Q: The target is a DUF7669 domain-containing protein from Deinococcus: MTCREEILVVARILSRQHADNTFSIQDIVAAMRARGTTHLDTTIRRHVSTQMCVNAAGPEAGKYKDLERVSRGRFRLL

The starting binder is a nanobody, numbered sequentially along its chain: QVQLQESGGGLVQAGGSLRLSCAASGSVDSIDDAGWYRQAPGKQREFVAISVGGYLWYAGSVKGRFTISRDNAKNTVYLQMNSLEPEDTAVYYCNVEVRKRLYWGQGTQVTVSA

Structure prediction before any mutation:
């Protein structure tokens, strides 16, 4: 699985566990590590906070329209 | 537009087995993903299993004992639960995604006695 694919599976799981349908980057990292991911923490964090986040800042922001930052440190699946 | 009907819950002794079913009806042309979650009294909802994109993922506490499967011809999702333990006692909810919409069952009680 690619890093993005793993993040999306975990994001589905986490969003359906929580009443507010949100999660943190640390929630994603922890869940992926518990499953034995081969992807580095820094790679996961960068994916969630930039490439996969539609309202992120910077030139790599929103390459994929997967996630939205809803408050400091909190994301939701689109 | 999609209705979920859960069945198969009940009371079982530790070490026993149950098979939960979740039948989807209505406007169901395909199920994009399907999963099972559970909630014990006083606890937050807990992930159990998910089937998405050909991948099967399980919570660590149930891996090796529970199996999620689907019958696409019947639009039905299953959870086979083996080697049940008292800590598996909870209301089990099925969940499916069809065309970007989430649907939840009303839940079925599973009680595992010592």
């Amino acid at each position: 699985m690619t890093c993005r694919e793993e993040i999306l599976v975990v994001a589905r799981i986490l969003s359906r566990q929580h009443a507010d349908n949100t999660f943190s980057i640390q929630d994603i990292v922890a869940a992926m590590r518990a499953r034995g991911t081969t992807h580095l923490d820094t790679t996961i964090r960068r994916h969630v906070s930039t490439q996969m986040c539609v309202n992120a800042a910077g030139p790599e922001a929103g390459k994929y329209k997967d996630l939205e930052r809803v408050s400091r440190g909190r994301f939701r699946l689109l | 537009q999609v209705q979920l009907q859960e069945s198969g819950g009940g009371l079982v002794q530790a070490g026993g087995s149950l098979r939960l079913s979740c039948a989807a009806s209505g406007s169901v042309d395909s199920i994009d993903d399907a999963g099972w979650y559970r909630q014990a009294p006083g606890k937050q909802r807990e992930f159990v299993a998910i089937s998405v994109g050909g991948y099967l993922w399980y919570a660590g506490s149930v891996k090796g004992r529970f199996t999620i499967s689907r019958d696409n011809a019947k639009n039905t999702v299953y959870l086979q639960m083996n080697s049940l333990e008292p800590e598996d006692t909870a209301v089990y909810y099925c969940n499916v995604e069809v065309r970007k919409r989430l649907y939840w069952g009303q839940g079925t009680q599973v009680t595992v006695s010592a």

A: All structures and binding outcomes here are computed predictions, not measurements.

Q: Would the mutant with D33T, V52I, L56N and N95Q hurt the binder's grip on the target?

A: Yes, predicted binding is far weaker. In the starting binder, D33 forms salt bridges with target R12 and R16, V52 rests on target V9 and R12, L56 grazes target R35, and N95 hydrogen-bonds to target R16. The mutant cannot be placed reliably, and no single substitution can be blamed.

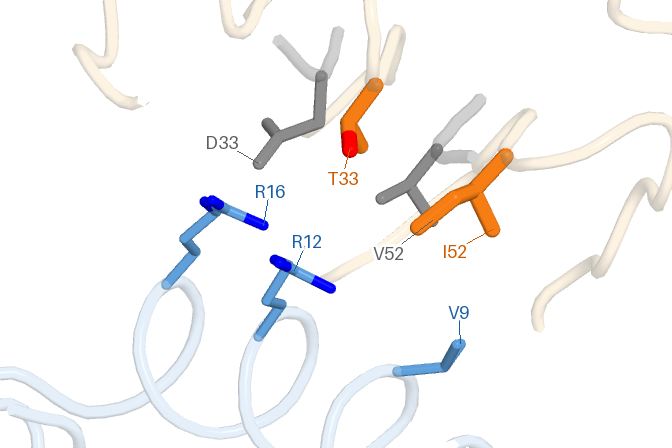
V52I and D33T beside target V9, R12 and R16, with old side chains gray, new ones orange and target residues blue. Dashes in these pictures mark polar contacts in a single prediction; the discussion ignores those that don't recur across predictions.

Q: So if I introduce only N95D, does binding go down?

A: Yes, it is predicted to drop sharply. An acid might seem a good partner for target R16, but the neutral amide's hydrogen bond gives way to an uncertain complex. Binder D33 and E97 already pair with that arginine, so this spot may suit a neutral partner better.

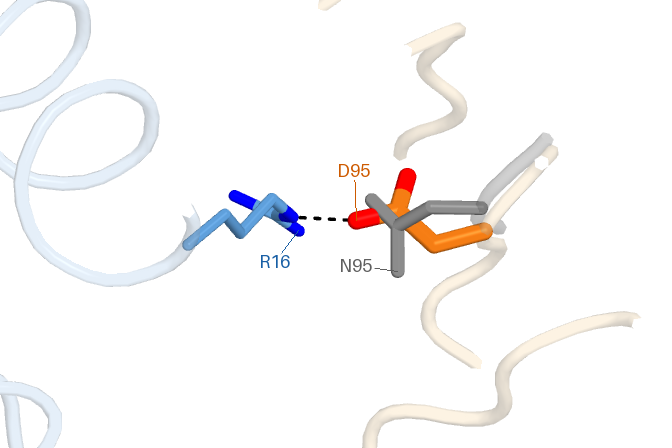
N95D beside target R16.

Q: After Y55F and N95E, does binding fall?

A: Yes, steeply in the prediction. Binder Y55, which lies against target M1, loses its hydroxyl, and position 95 again becomes acidic. No dependable arrangement emerges. The earlier result makes N95E the suspect, though it is not isolated here.

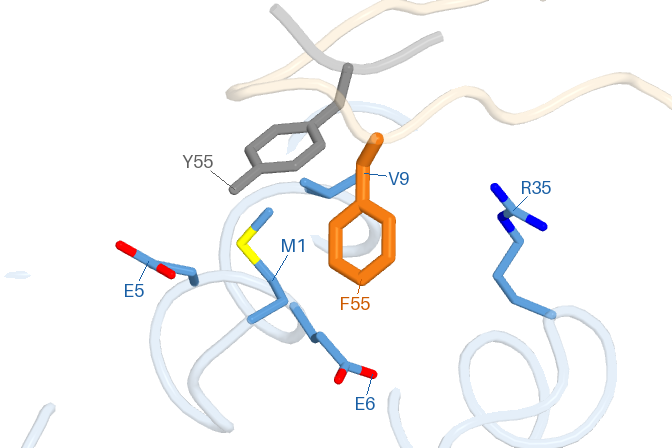
Y55F among target M1, E5, E6, V9 and R35.

Q: If D33L, Y55F, W57H and L102V were adopted, would they be worth keeping?

A: No, expected binding declines greatly. D33L removes a charge facing target R12 and R16, W57H shrinks a ring covering target M1, E6, V9, V10, I13 and R35, and the other two trim side chains touching target M1 and R16. With the mutant's placement uncertain, its new contacts are unknown.

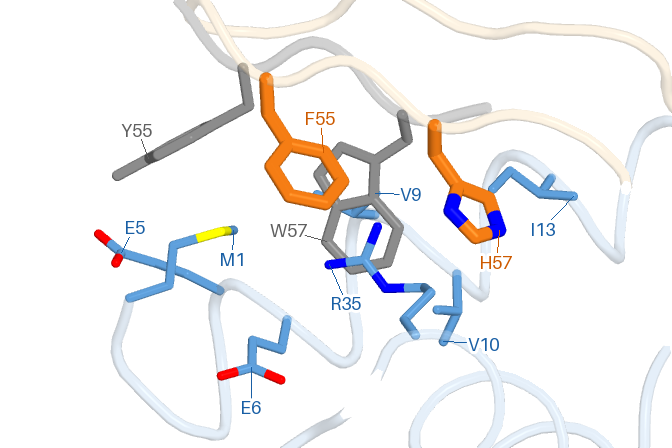
W57H and Y55F near target M1, E6, V9, V10, I13 and R35.

Q: Do I50V and Y55I cost us anything in binding?

A: Yes, predicted binding is weaker. Binder V50 still touches target I13, and I55 reaches target R35 as well as M1. Elsewhere, however, binder N95 loses its hydrogen bond to target R16, and E97 loses its salt bridges. Those indirect losses may outweigh the added packing.

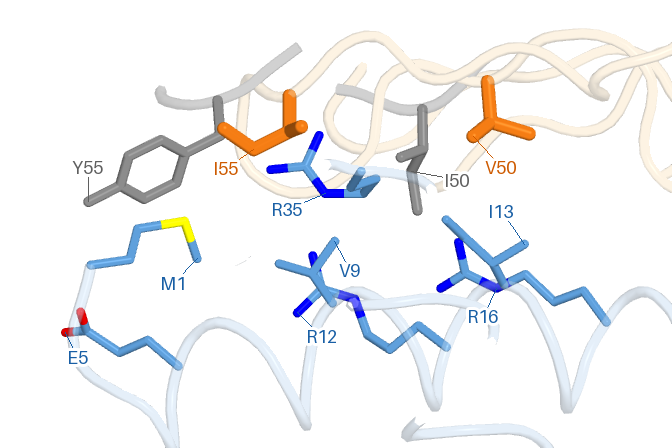
Y55I and I50V near target M1, R12, I13, R16 and R35.

Q: What is your best estimate: does L102V strengthen, weaken or preserve binding?

A: It strengthens it, by this estimate. At this CDR3 position, leucine and valine both lean on target R16, but with valine the binder's framework Y37 gains a hydrogen bond to the backbone of target I13. The shorter side chain may let the surfaces settle together. This mutant becomes the incumbent, on which further substitutions are made.

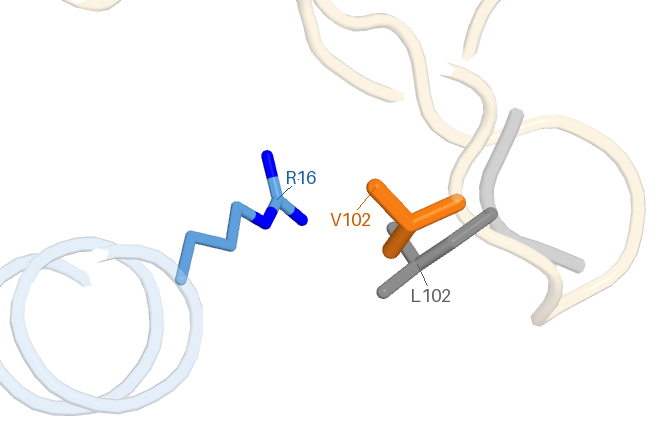
L102V against target R16.

Q: Would G54K with W57F hurt the binder's grip?

A: No, the pair is predicted to improve it, and both join the incumbent. In CDR2, position 54 makes no lasting target contact either way. Binder F57 keeps target M1, V9 and R35, gives up E6 and V10, and picks up I13. A phenyl ring may fit this largely nonpolar patch better, but its effect cannot be separated from that of G54K.

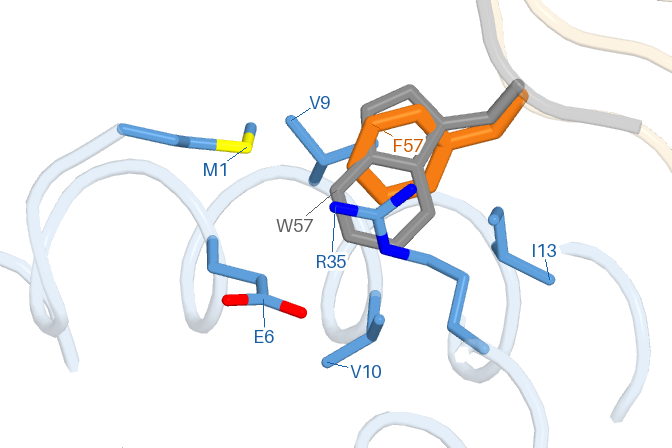
W57F among target M1, E6, V9, V10, I13 and R35.

Q: If I introduce N95Q and V102I, does binding go down?

A: Yes, modelled binding drops a long way. Binder Q95 still hydrogen-bonds to target R16 and now presses against it, while I102 only skims it. Binder Y37 loses its bond to the target backbone. Both side chains grow, which suggests there is little spare room around that arginine.

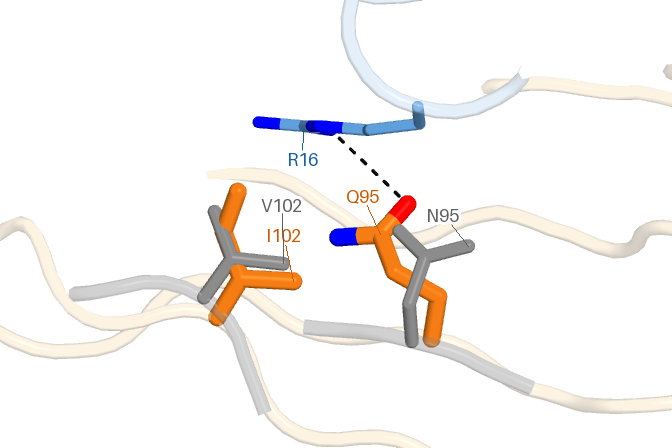
N95Q and V102I around target R16.

Q: After the E97Q substitution, does binding fall?

A: Yes, it falls in the prediction. In CDR3, E97 forms salt bridges with target R12 and R16, whereas the similarly sized but neutral glutamine only hydrogen-bonds to R16. Binder I50 also loses touch with target R12. In this background, the charge appears to help.

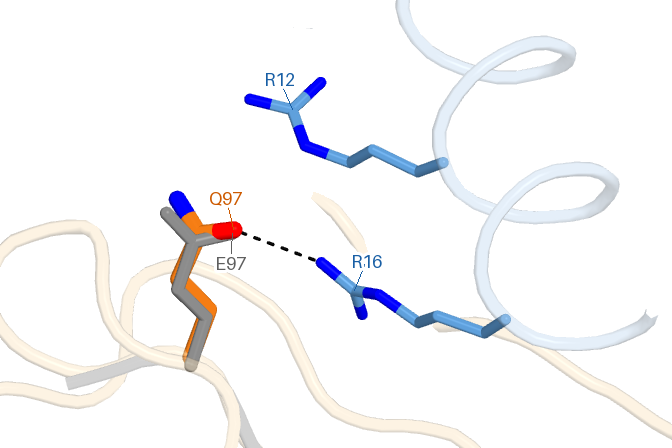
E97Q facing target R12 and R16.

Q: If the reversion V102L were adopted, would it be worth keeping?

A: No, predicted binding declines greatly. Leucine still meets target R16, but target I13 loses both its backbone hydrogen bond with binder Y37 and its contact with binder F57. Binder F47 gains contact with target Q17. Extra bulk at 102 seems to shift how the whole binder sits.

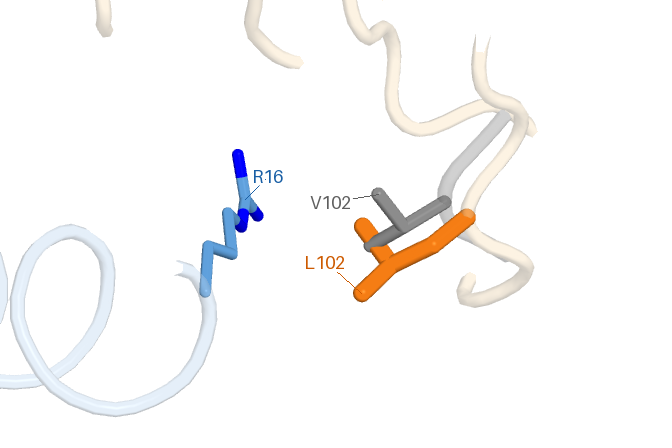
V102L against target R16.

Q: Do V28I and E97Q together cost us anything?

A: Yes, computed binding is weaker than the incumbent's. Binder position 28, in CDR1, has no stable target contact with either side chain. Position 97 again trades its salt bridges for a hydrogen bond to target R16, the likelier source of the loss.

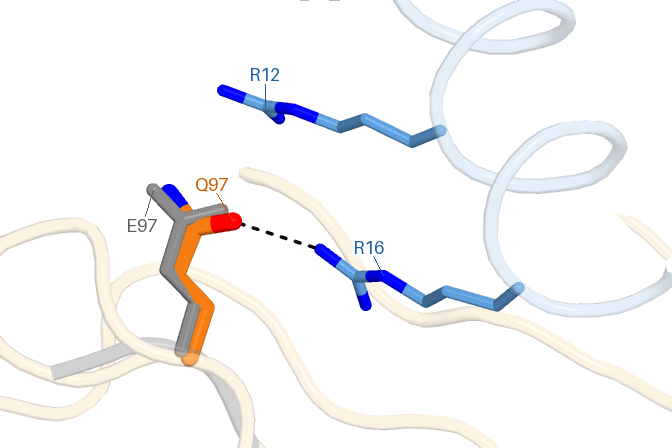
E97Q beside target R12 and R16.

Q: Would you estimate that D33Q strengthens, weakens or preserves binding?

A: It weakens it greatly, by this estimate. In CDR1, glutamine touches target R12 and hydrogen-bonds to target R16, but cannot replace aspartate's salt bridges. Binder Y37 and N95 lose their hydrogen bonds, and binder F57 leaves target I13. The short acid probably anchors the surrounding interface.

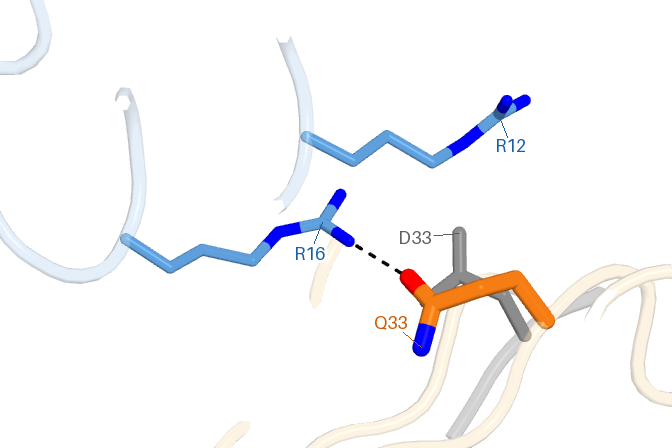
D33Q facing target R12 and R16.

Q: Would V52A, Y55V, E97Q and V102L hurt the binder's grip?

A: Yes, they are predicted to weaken it severely. V52A cuts back a side chain resting on target V9 and R12, and Y55V removes a tyrosine that touches target M1 and hydrogen-bonds to target E5. The other two were each unfavorable alone. No trustworthy pose is found, so the individual shares remain unclear.

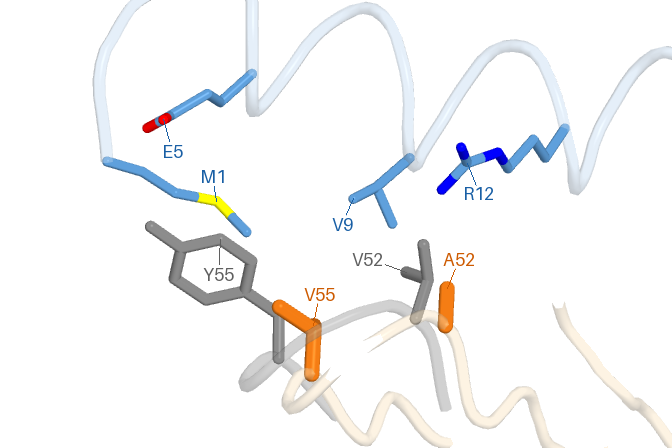
Y55V and V52A near target M1, E5, V9 and R12.

Q: So if I introduce V28I, D32E, L56I and E97Q, does binding go down?

A: No, predicted binding goes up, and all four enter the incumbent. Binder positions 28, 32 and 56 make no persistent target contact before or after, and Q97 again has a hydrogen bond to target R16 in place of salt bridges. Since E97Q fared worse alone and with V28I, the difference presumably involves D32E, L56I or both. The contacts do not explain the gain.

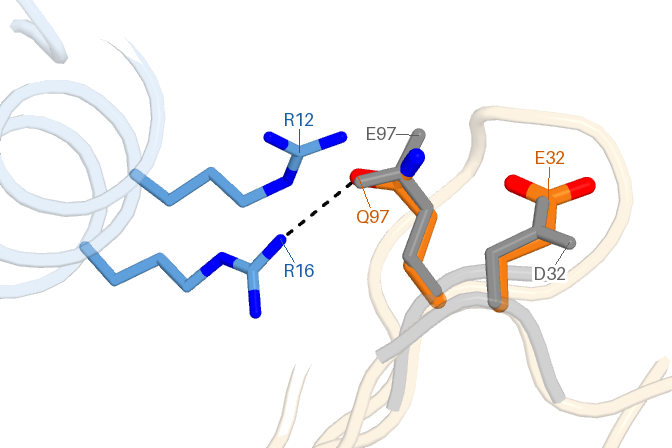
E97Q and D32E with target R12 and R16.

Q: After F57L and Q97Y, does binding fall?

A: Yes, it is expected to fall sharply. Binder L57 keeps target V9 and R35 but loses M1, E6 and I13. Binder Y97 lies against target R12 instead of hydrogen-bonding to R16, and binder I50 loses its R12 contact. Thinner packing, the missing bond or both could be responsible.

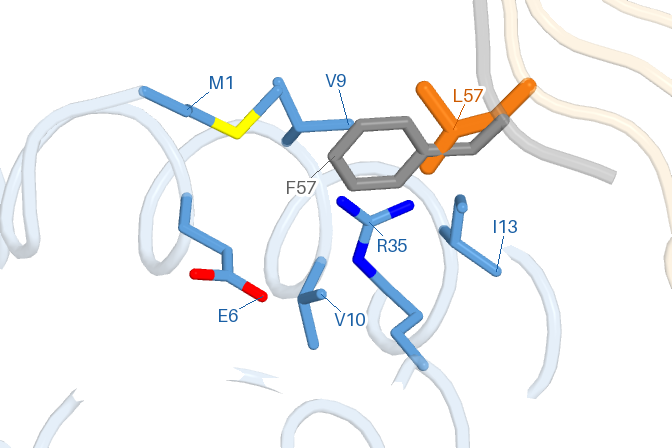
F57L among target M1, E6, V9, V10, I13 and R35.

Q: If I50V and N95I were adopted, would they be worth keeping?

A: No, modelled binding is far poorer. I50V shortens a side chain touching target R12 and I13, while N95I removes the amide that bonds to target R16. The resulting complex is too uncertain to read, but the decline fits a preference for a small, neutral, polar residue at 95.

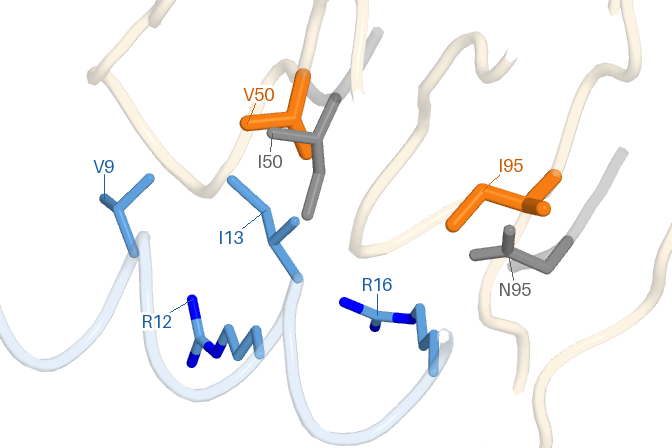
I50V and N95I near target V9, R12, I13 and R16.

Q: Does F57R cost us anything in binding?

A: Yes, the predicted loss is large. Binder F57 covers target M1, E6, V9, I13 and R35, whereas the arginine mutant has no convincing placement. A flexible, positive side chain probably suits neither the nonpolar patch nor the nearby target R35.

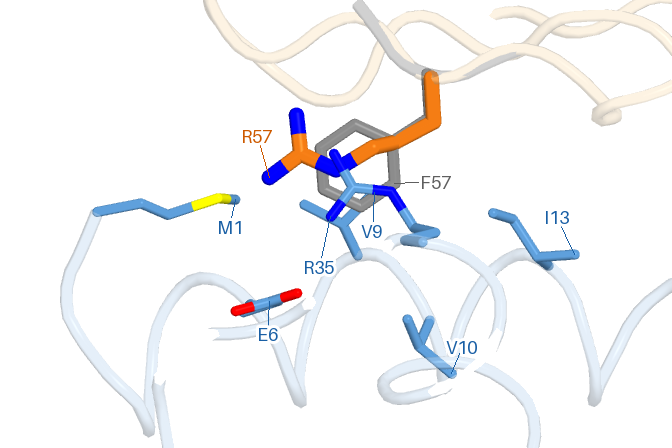
F57R laid onto the earlier design's pose, with target M1, E6, V9, V10, I13 and R35.

Q: Which design comes out best overall?

A: The incumbent carrying V28I, D32E, G54K, L56I, W57F, E97Q and L102V is predicted to bind far better than the start, with a confidently modelled interface. Its sequence is: QVQLQESGGGLVQAGGSLRLSCAASGSIDSIEDAGWYRQAPGKQREFVAISVGKYIFYAGSVKGRFTISRDNAKNTVYLQMNSLEPEDTAVYYCNVQVRKRVYWGQGTQVTVSA

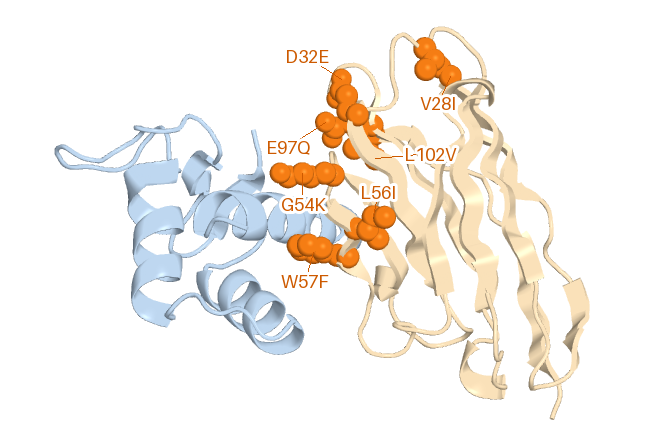
The final complex, with the target pale blue, the binder pale orange and side chains that differ from the start as orange spheres.

Q: What does this target want from a binder?

A: Around target R12 and R16, the predictions favor an aspartate at binder position 33, a small neutral amide at 95 and a compact valine at 102, with framework W104 alongside. Position 97 can be glutamate or glutamine, but glutamine came out ahead only together with V28I, D32E and L56I.

Over target M1, V9 and I13, they favor a hydrophobic aromatic ring at binder position 57, phenylalanine in the best design. That design also retains binder F47, I50, V52 and Y55 for packing, with hydrogen bonds from Y55 to target E5 and from Y37 to the backbone of target I13.

They argue against neutralizing binder D33, replacing N95, enlarging V102 or putting a positive charge at 57. Smaller side chains at 50, 52 and 55, and leucine or histidine at 57, also look unfavorable, though that evidence comes only from combined substitutions.